Scientist: The target is a bacterial PEP-CTERM protein-sorting domain-containing protein, with this sequence: MKKIVCLAACLSATSVNATLINNGSFETGDFSGWTTQDLTAPLFTQQVNGSGVSSGFGFFSSSPTDGQFAALNGFDGNGPGTISISQDVAVTSESTILFDYRAAWNLIDFCIGCVDRIFDVNIEIAGGGANLASFNILSATSGTTVLDTGDLVGSFDLSSFVGQTVSINFDWFVPENFTGPAFFQIDNIRSTASVSEPASIALLGLGLAGICFTRRKKTPSQA

Our starting minibinder is: SRAELEKNIKNLEKMMAITKREIAAGEGGEGTQKVLKETLSNMKEELVVLKEELAEAIAEEEAQQ

Predicted starting complex, target first:
Amino acid sequence: MKKIVCLAACLSATSVNATLINNGSFETGDFSGWTTQDLTAPLFTQQVNGSGVSSGFGFFSSSPTDGQFAALNGFDGNGPGTISISQDVAVTSESTILFDYRAAWNLIDFCIGCVDRIFDVNIEIAGGGANLASFNILSATSGTTVLDTGDLVGSFDLSSFVGQTVSINFDWFVPENFTGPAFFQIDNIRSTASVSEPASIALLGLGLAGICFTRRKKTPSQA
Amino acid sequence: SRAELEKNIKNLEKMMAITKREIAAGEGGEGTQKVLKETLSNMKEELVVLKEELAEAIAEEEAQQ
């Protein structure tokens, strides 16, 4: 009997206020619900696909973290440019957005004068346009090689936009042409509460802070 | 510029060689092989474009001399 009361309280707290991300796990097998942008002449075409997709360079292989499919992209073509997926979302009080990602790059062996590849989440006015906020998630540092980051969890906070509709943009910026291969997977985009939470949320937050500290503290020495 | 095109062609040919080796090795099963072959096809198309642009850049340099 006491289990039912606890379940009902948890259910009412979490399900009523979810910020809905349409096709956030890519289980439609395509980009339904998303606006997409790839480089002008991509070599590894932006795609939704399953496990075991190889980059062609012997170091990236897709491994969806939720269901059968993930969003994949590769730097390869006519840059400079941004590879992007975006969606307008109505922000509710569950305003922290989480997503799973994994990346790989070789900015040594194929790099002639290359610069960093930047993965940001950019928040824009609904329908696109003016930038409202930016969250740097990952910088693939020039002069480094990471053959597999493994599965990582990213996050960004939309609490400033509660009650509004904004455009969420997952942007992979490529600053030049035909340099250093880099590959990226995104999956499992979802909302959670942005206020103080039970220990499990605090533990997840420590994991995300560790990822953020790694980006800030462990931004590689280029020397 | 001619120098940039020559650099891009060299990099693309290097990338194609790696992709061809993965195709020949049978990497990743049927789904991956489809993606690799599509990627190689895109590389071949781009290589044609870059070589045509290089030929135009060479002709322009010679016409301006």

What is the site like?

Colleague: It is mostly loops, where the target offers hydrophobic L43, F57, F110, I112 and F178, and a stretch rich in glycine and serine from S51 to G58. Two binder helices lie against it. Every structure and binding change here is computed, reflecting how a model rates each variant's interface, and none is measured.

Scientist: The first round mutates the binder from K to M at position 7, M to I at 15 and T to N at 32. What happens?

Colleague: Predicted affinity increases greatly, making this the incumbent. In helix 1, M7 keeps the contact with target I112 without lysine's charge, and I15 touches target F110 as well as F57. In helix 2, residue 32 shifts its backbone hydrogen bond from target G52 to S54 and now rests against V53. Binder T19 gains a hydrogen bond to the target's G56 backbone, while V35 loses target F44. Better hydrophobic packing may contribute, but no single mutation can take the credit.

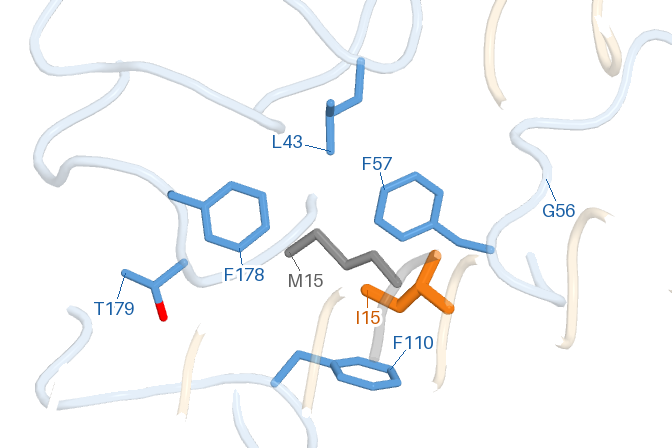
M to I at position 15 is shown near target F57 and F110, with the old side chain gray, the new one orange and target residues blue. Only one of the repeated predictions is pictured each time, with dashes for its possible hydrogen bonds; some don't hold up in repeat predictions, and the text doesn't count them.

Scientist: On that incumbent, what about E to M at position 22, L to K at 36 and T to P at 39?

Colleague: Predicted affinity decreases sharply, and the model cannot place the binder reliably. Methionine cannot reproduce E22's hydrogen bond to target S54. L36 and T39 only graze the target, but a buried charge or a proline could disturb helix 2.

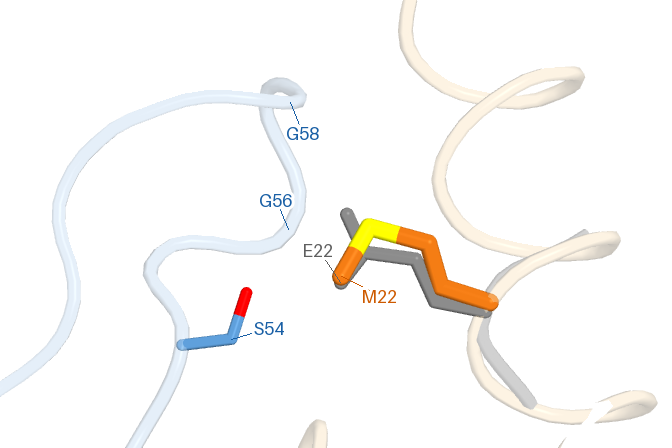
E to M at position 22 is laid onto the earlier pose, beside target S54, G56 and G58.

Scientist: And L to F at position 12 with G to E at 28?

Colleague: Predicted affinity is essentially unchanged, so the incumbent stays. F12 presses against target L43 and F178, which leucine only brushed, while E28, in the binder's loop, makes no lasting contact. Binder L50 loses F178 and other contacts shuffle, so the gains may be offset.

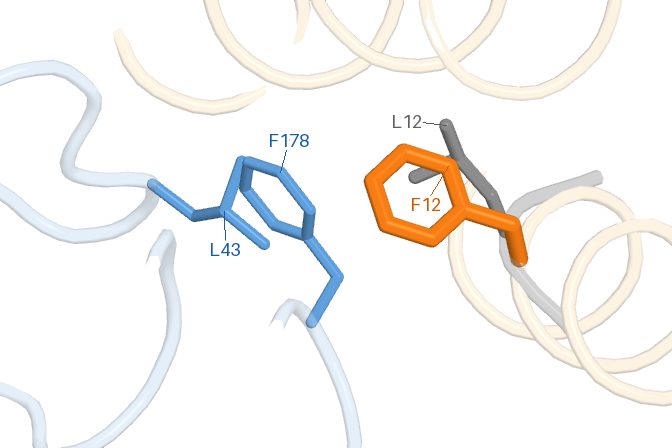
L to F at position 12 appears with target L43 and F178.

Scientist: What do T to N at position 19 and L to D at 50 do?

Colleague: They leave predicted affinity about level, and neither is kept. N19 still touches target G56 but lacks threonine's hydrogen bonds there. D50, in helix 2, gives up leucine's contact with target F178. Those contacts seem dispensable, though binder V35 regaining target F44 may compensate.

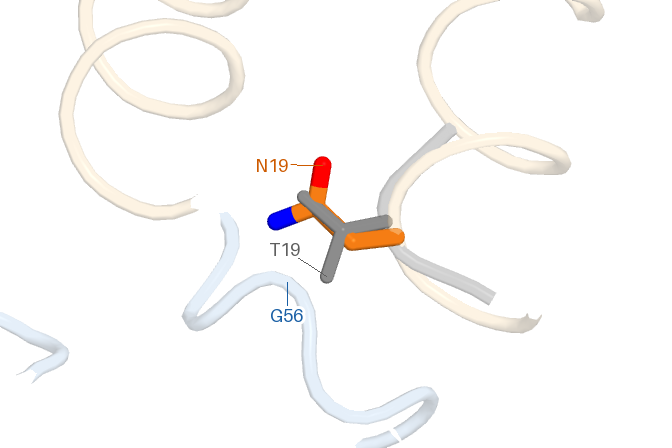
T to N at position 19 is drawn beside target G56.

Scientist: Suppose we change L to N at position 12, V to D at 35 and T to L at 39.

Colleague: There is a large decrease in predicted affinity, with no trustworthy binding arrangement. Binder V35 lies against target V53, a nonpolar neighbour that would poorly suit aspartate's charge. N12 also puts a polar group near target L43 and F178, and L39 adds bulk, so the cause is unresolved.

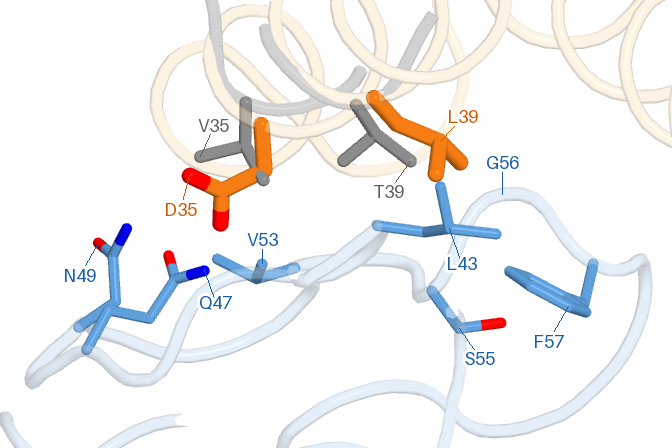
V to D at position 35 and T to L at 39 are laid onto the earlier pose, near target L43, V53 and S55.

Scientist: How about E to N at position 22 and N to F at 32?

Colleague: Predicted affinity decreases steeply, and the placement becomes uncertain. Both original residues hydrogen bond to target S54. Asparagine is shorter than glutamate, and a phenyl ring cannot make that bond, so the binder may lose its hold on this loop.

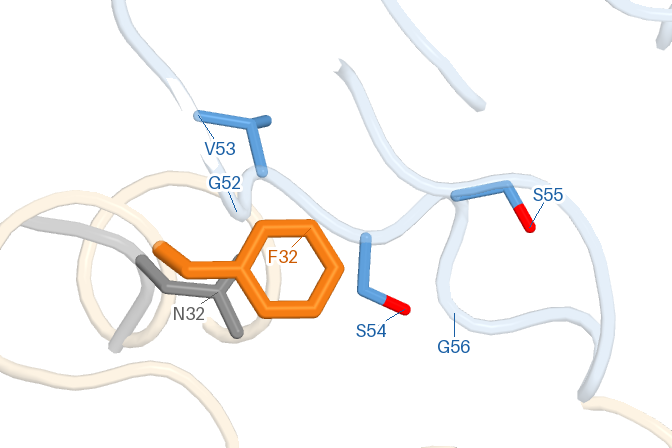
N to F at position 32 is laid onto the earlier pose, along target G52 to G56.

Scientist: And E to D at position 22 with N to Q at 32?

Colleague: This pair also brings a large decrease in predicted affinity, without a dependable pose. Both mutations preserve chemistry but alter length. Aspartate may fall short of target S54, and glutamine may meet the loop differently, though this round cannot separate them.

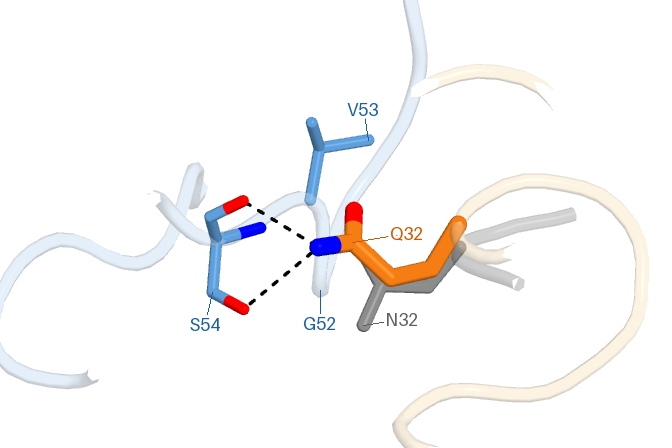
N to Q at position 32 is shown with target G52, V53 and S54.

Scientist: What follows from N to L at position 32 and L to M at 36?

Colleague: Predicted affinity decreases heavily, and the model settles on no convincing complex. Leucine resembles asparagine in size, but its side chain cannot hydrogen bond to the target's S54 backbone. M36 changes a residue that skims target S54 and G56, and could contribute too.

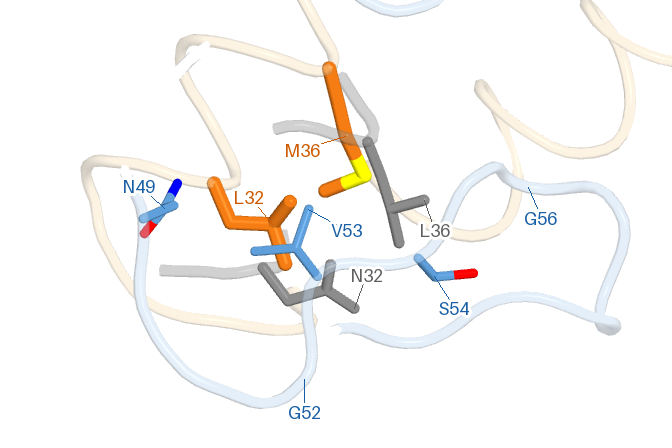
N to L at position 32 and L to M at 36 appear near target V53, S54 and G56.

Scientist: Take N to A at position 8, L to K at 12 and I to V at 15.

Colleague: The decrease in predicted affinity is large, and the pose is unreliable. All three lie along helix 1, where N8 touches target F178 and I15 touches F57 and F110. Shrinking both while placing a charge near target L43 plausibly weakens that hydrophobic contact.

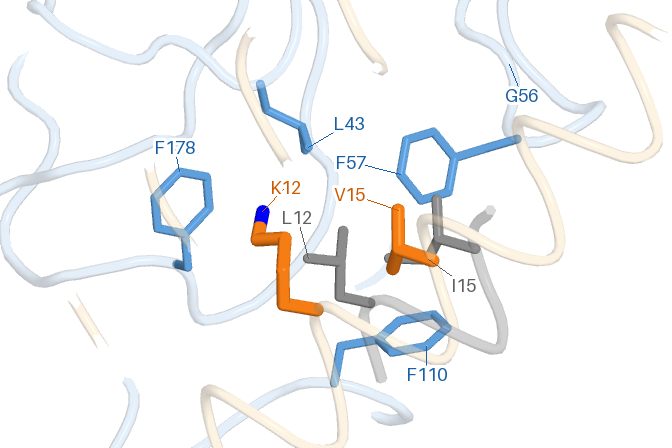
I to V at position 15 and L to K at 12 are shown among target L43, F57, F110 and F178.

Scientist: What about E to I at position 4 and V to L at 35?

Colleague: Predicted affinity decreases markedly, with no clear docking position. Binder E4 scarcely reaches target I112. Leucine at 35 remains hydrophobic but could fit poorly against target V53. The old contacts do not really explain so large a loss.

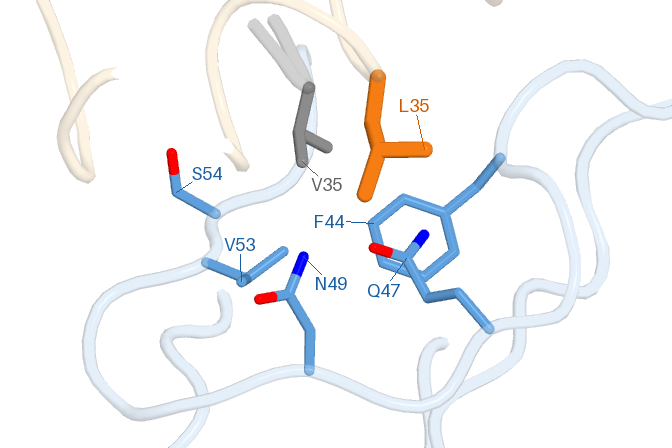
V to L at position 35 is drawn with target F44, Q47, N49 and V53.

Scientist: And L to R at position 12 with L to M at 36?

Colleague: Again predicted affinity decreases greatly, and the binder has no assured placement. Arginine brings charge beside target L43 and F178. A preference for nonpolar residues at 12 would fit the tolerated phenylalanine and the losses with asparagine and lysine. However, M36 has appeared in another losing variant as well.

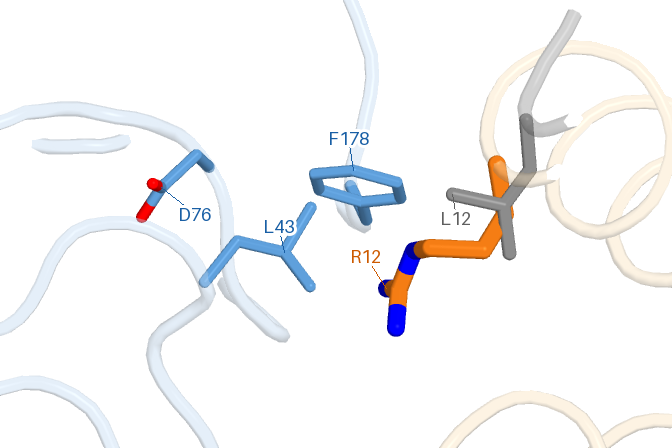
L to R at position 12 appears with target L43, D76 and F178.

Scientist: What happens with E to N at position 22, N to Q at 32 and T to K at 39?

Colleague: Predicted affinity decreases substantially, and the binder adopts a different pose. Instead of meeting target S54, N22 hydrogen bonds to D116, and Q32 to the G113 and C114 backbone. K39 bonds to the target's G113 backbone and forms a salt bridge with E176. New polar contacts need not mean a better interface.

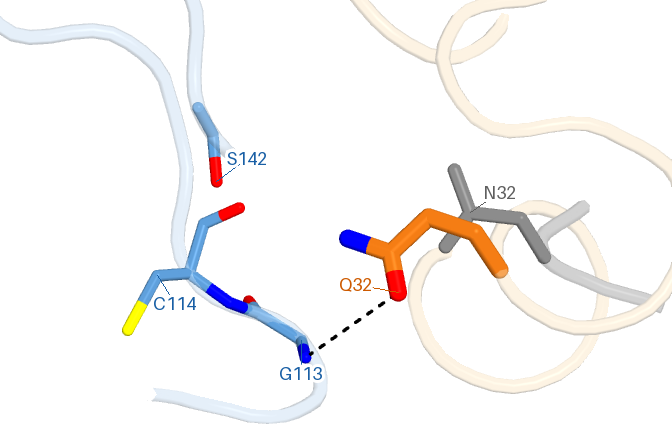
N to Q at position 32 is shown near target G113, C114 and S142, with the old binder laid onto the new pose.

Scientist: Consider E to A at position 22, N to R at 42 and L to Q at 50.

Colleague: These give a large decrease in predicted affinity. A22 touches target G56 but loses the S54 hydrogen bond. In helix 2, N42 bonded to target T45 and the backbone of P42 and L43, whereas R42 merely leans on L43 and T45. Q50 still touches target F178. The lost bonds are the likeliest cause, despite new ones from binder N11 and K14.

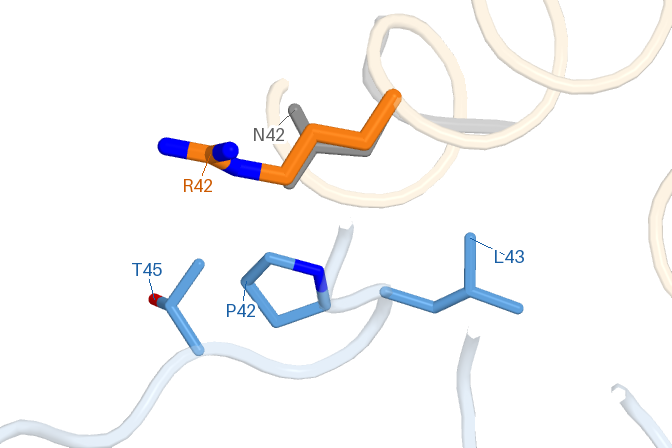
N to R at position 42 is drawn with target P42, L43 and T45.

Scientist: How do V to L at position 35, T to A at 39 and E to L at 46 fare?

Colleague: Predicted affinity decreases sharply, leaving the pose in doubt. E46, in helix 2, lies against target L43 and F178 and hydrogen bonds to N78, which leucine cannot do. A39 trims a marginal contact. L35 recurs from another losing round, hinting that space beside target V53 is limited.

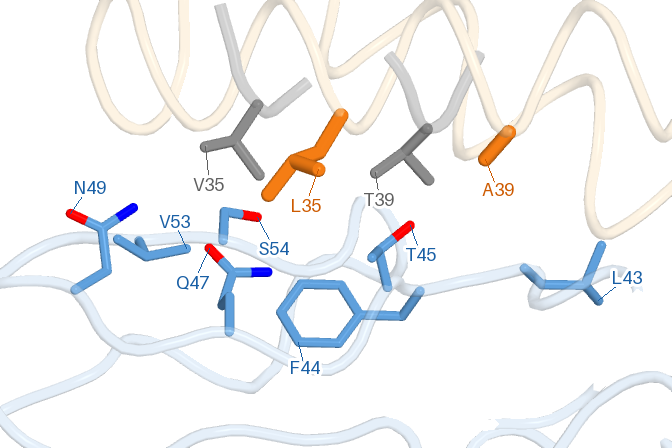
V to L at position 35 and T to A at 39 appear near target L43, F44 and V53.

Scientist: What about N to Q at position 32 with E to Q at 46?

Colleague: Predicted affinity increases clearly, and both mutations join the incumbent. Q32 hydrogen bonds to the target's S51 backbone instead of S54 and lies against G52 and V53. Q46 loses the bond to target N78, keeps L43 and F178, and adds A41. A neutral amide may suit that nonpolar patch better, though neither mutation is isolated. The earlier losses with Q32 probably owe more to the accompanying mutations, which in both cases replaced E22.

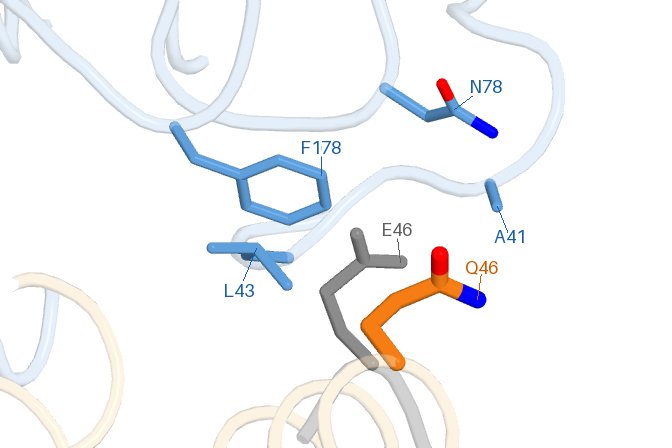
E to Q at position 46 is shown with target A41, L43, N78 and F178.

Scientist: From there, what do E to K at position 38, N to Q at 42 and Q to R at 46 do?

Colleague: They cause a large decrease in predicted affinity, and no credible pose emerges. Binder E38 has no consistent target contact. The longer Q42 may miss asparagine's bonds to target P42, L43 and T45, while R46 brings a bulky charge toward L43 and F178.

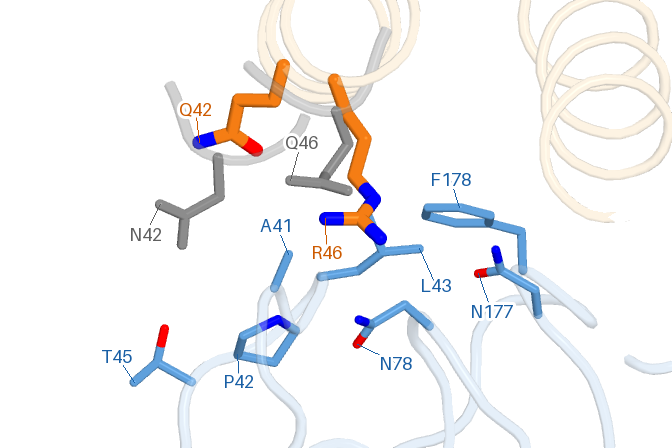
Q to R at position 46 and N to Q at 42 appear near target P42, L43, T45 and F178.

Scientist: Which design is best overall?

Colleague: The one carrying M7, I15, Q32 and Q46. Its modelled interface is confident, and its predicted affinity is far above the start. Its sequence is: SRAELEMNIKNLEKIMAITKREIAAGEGGEGQQKVLKETLSNMKEQLVVLKEELAEAIAEEEAQQ

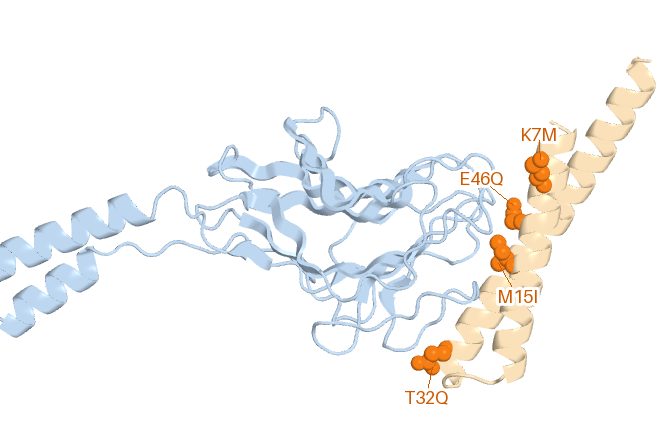
The final complex shows the target in pale blue, the binder in pale orange and side chains differing from the start as orange spheres.

Scientist: So what does this target want from a binder?

Colleague: The predictions favor hydrophobic packing combined with polar side chains of the right length. Binder M7 covers target I112, I15 and I18 meet F57, I15 also reaches F110, and M43 spans L43 and F57. A compact valine at 35 suits target V53, and position 12 appears best kept nonpolar.

For the target's loops, they favor E22 bonding to S54 and G58, an amide at 32 reaching the backbone, and N42 bonding to P42, L43 and T45. Neutral glutamine at 46 fits beside target L43 and F178. Positions 19, 28 and 50 look more forgiving.

They argue against replacing binder E22, N42 or V35, putting a nonpolar residue at 32, or adding positive charge at 12 or 46. Because the mutations all came in groups, each of these preferences remains an inference.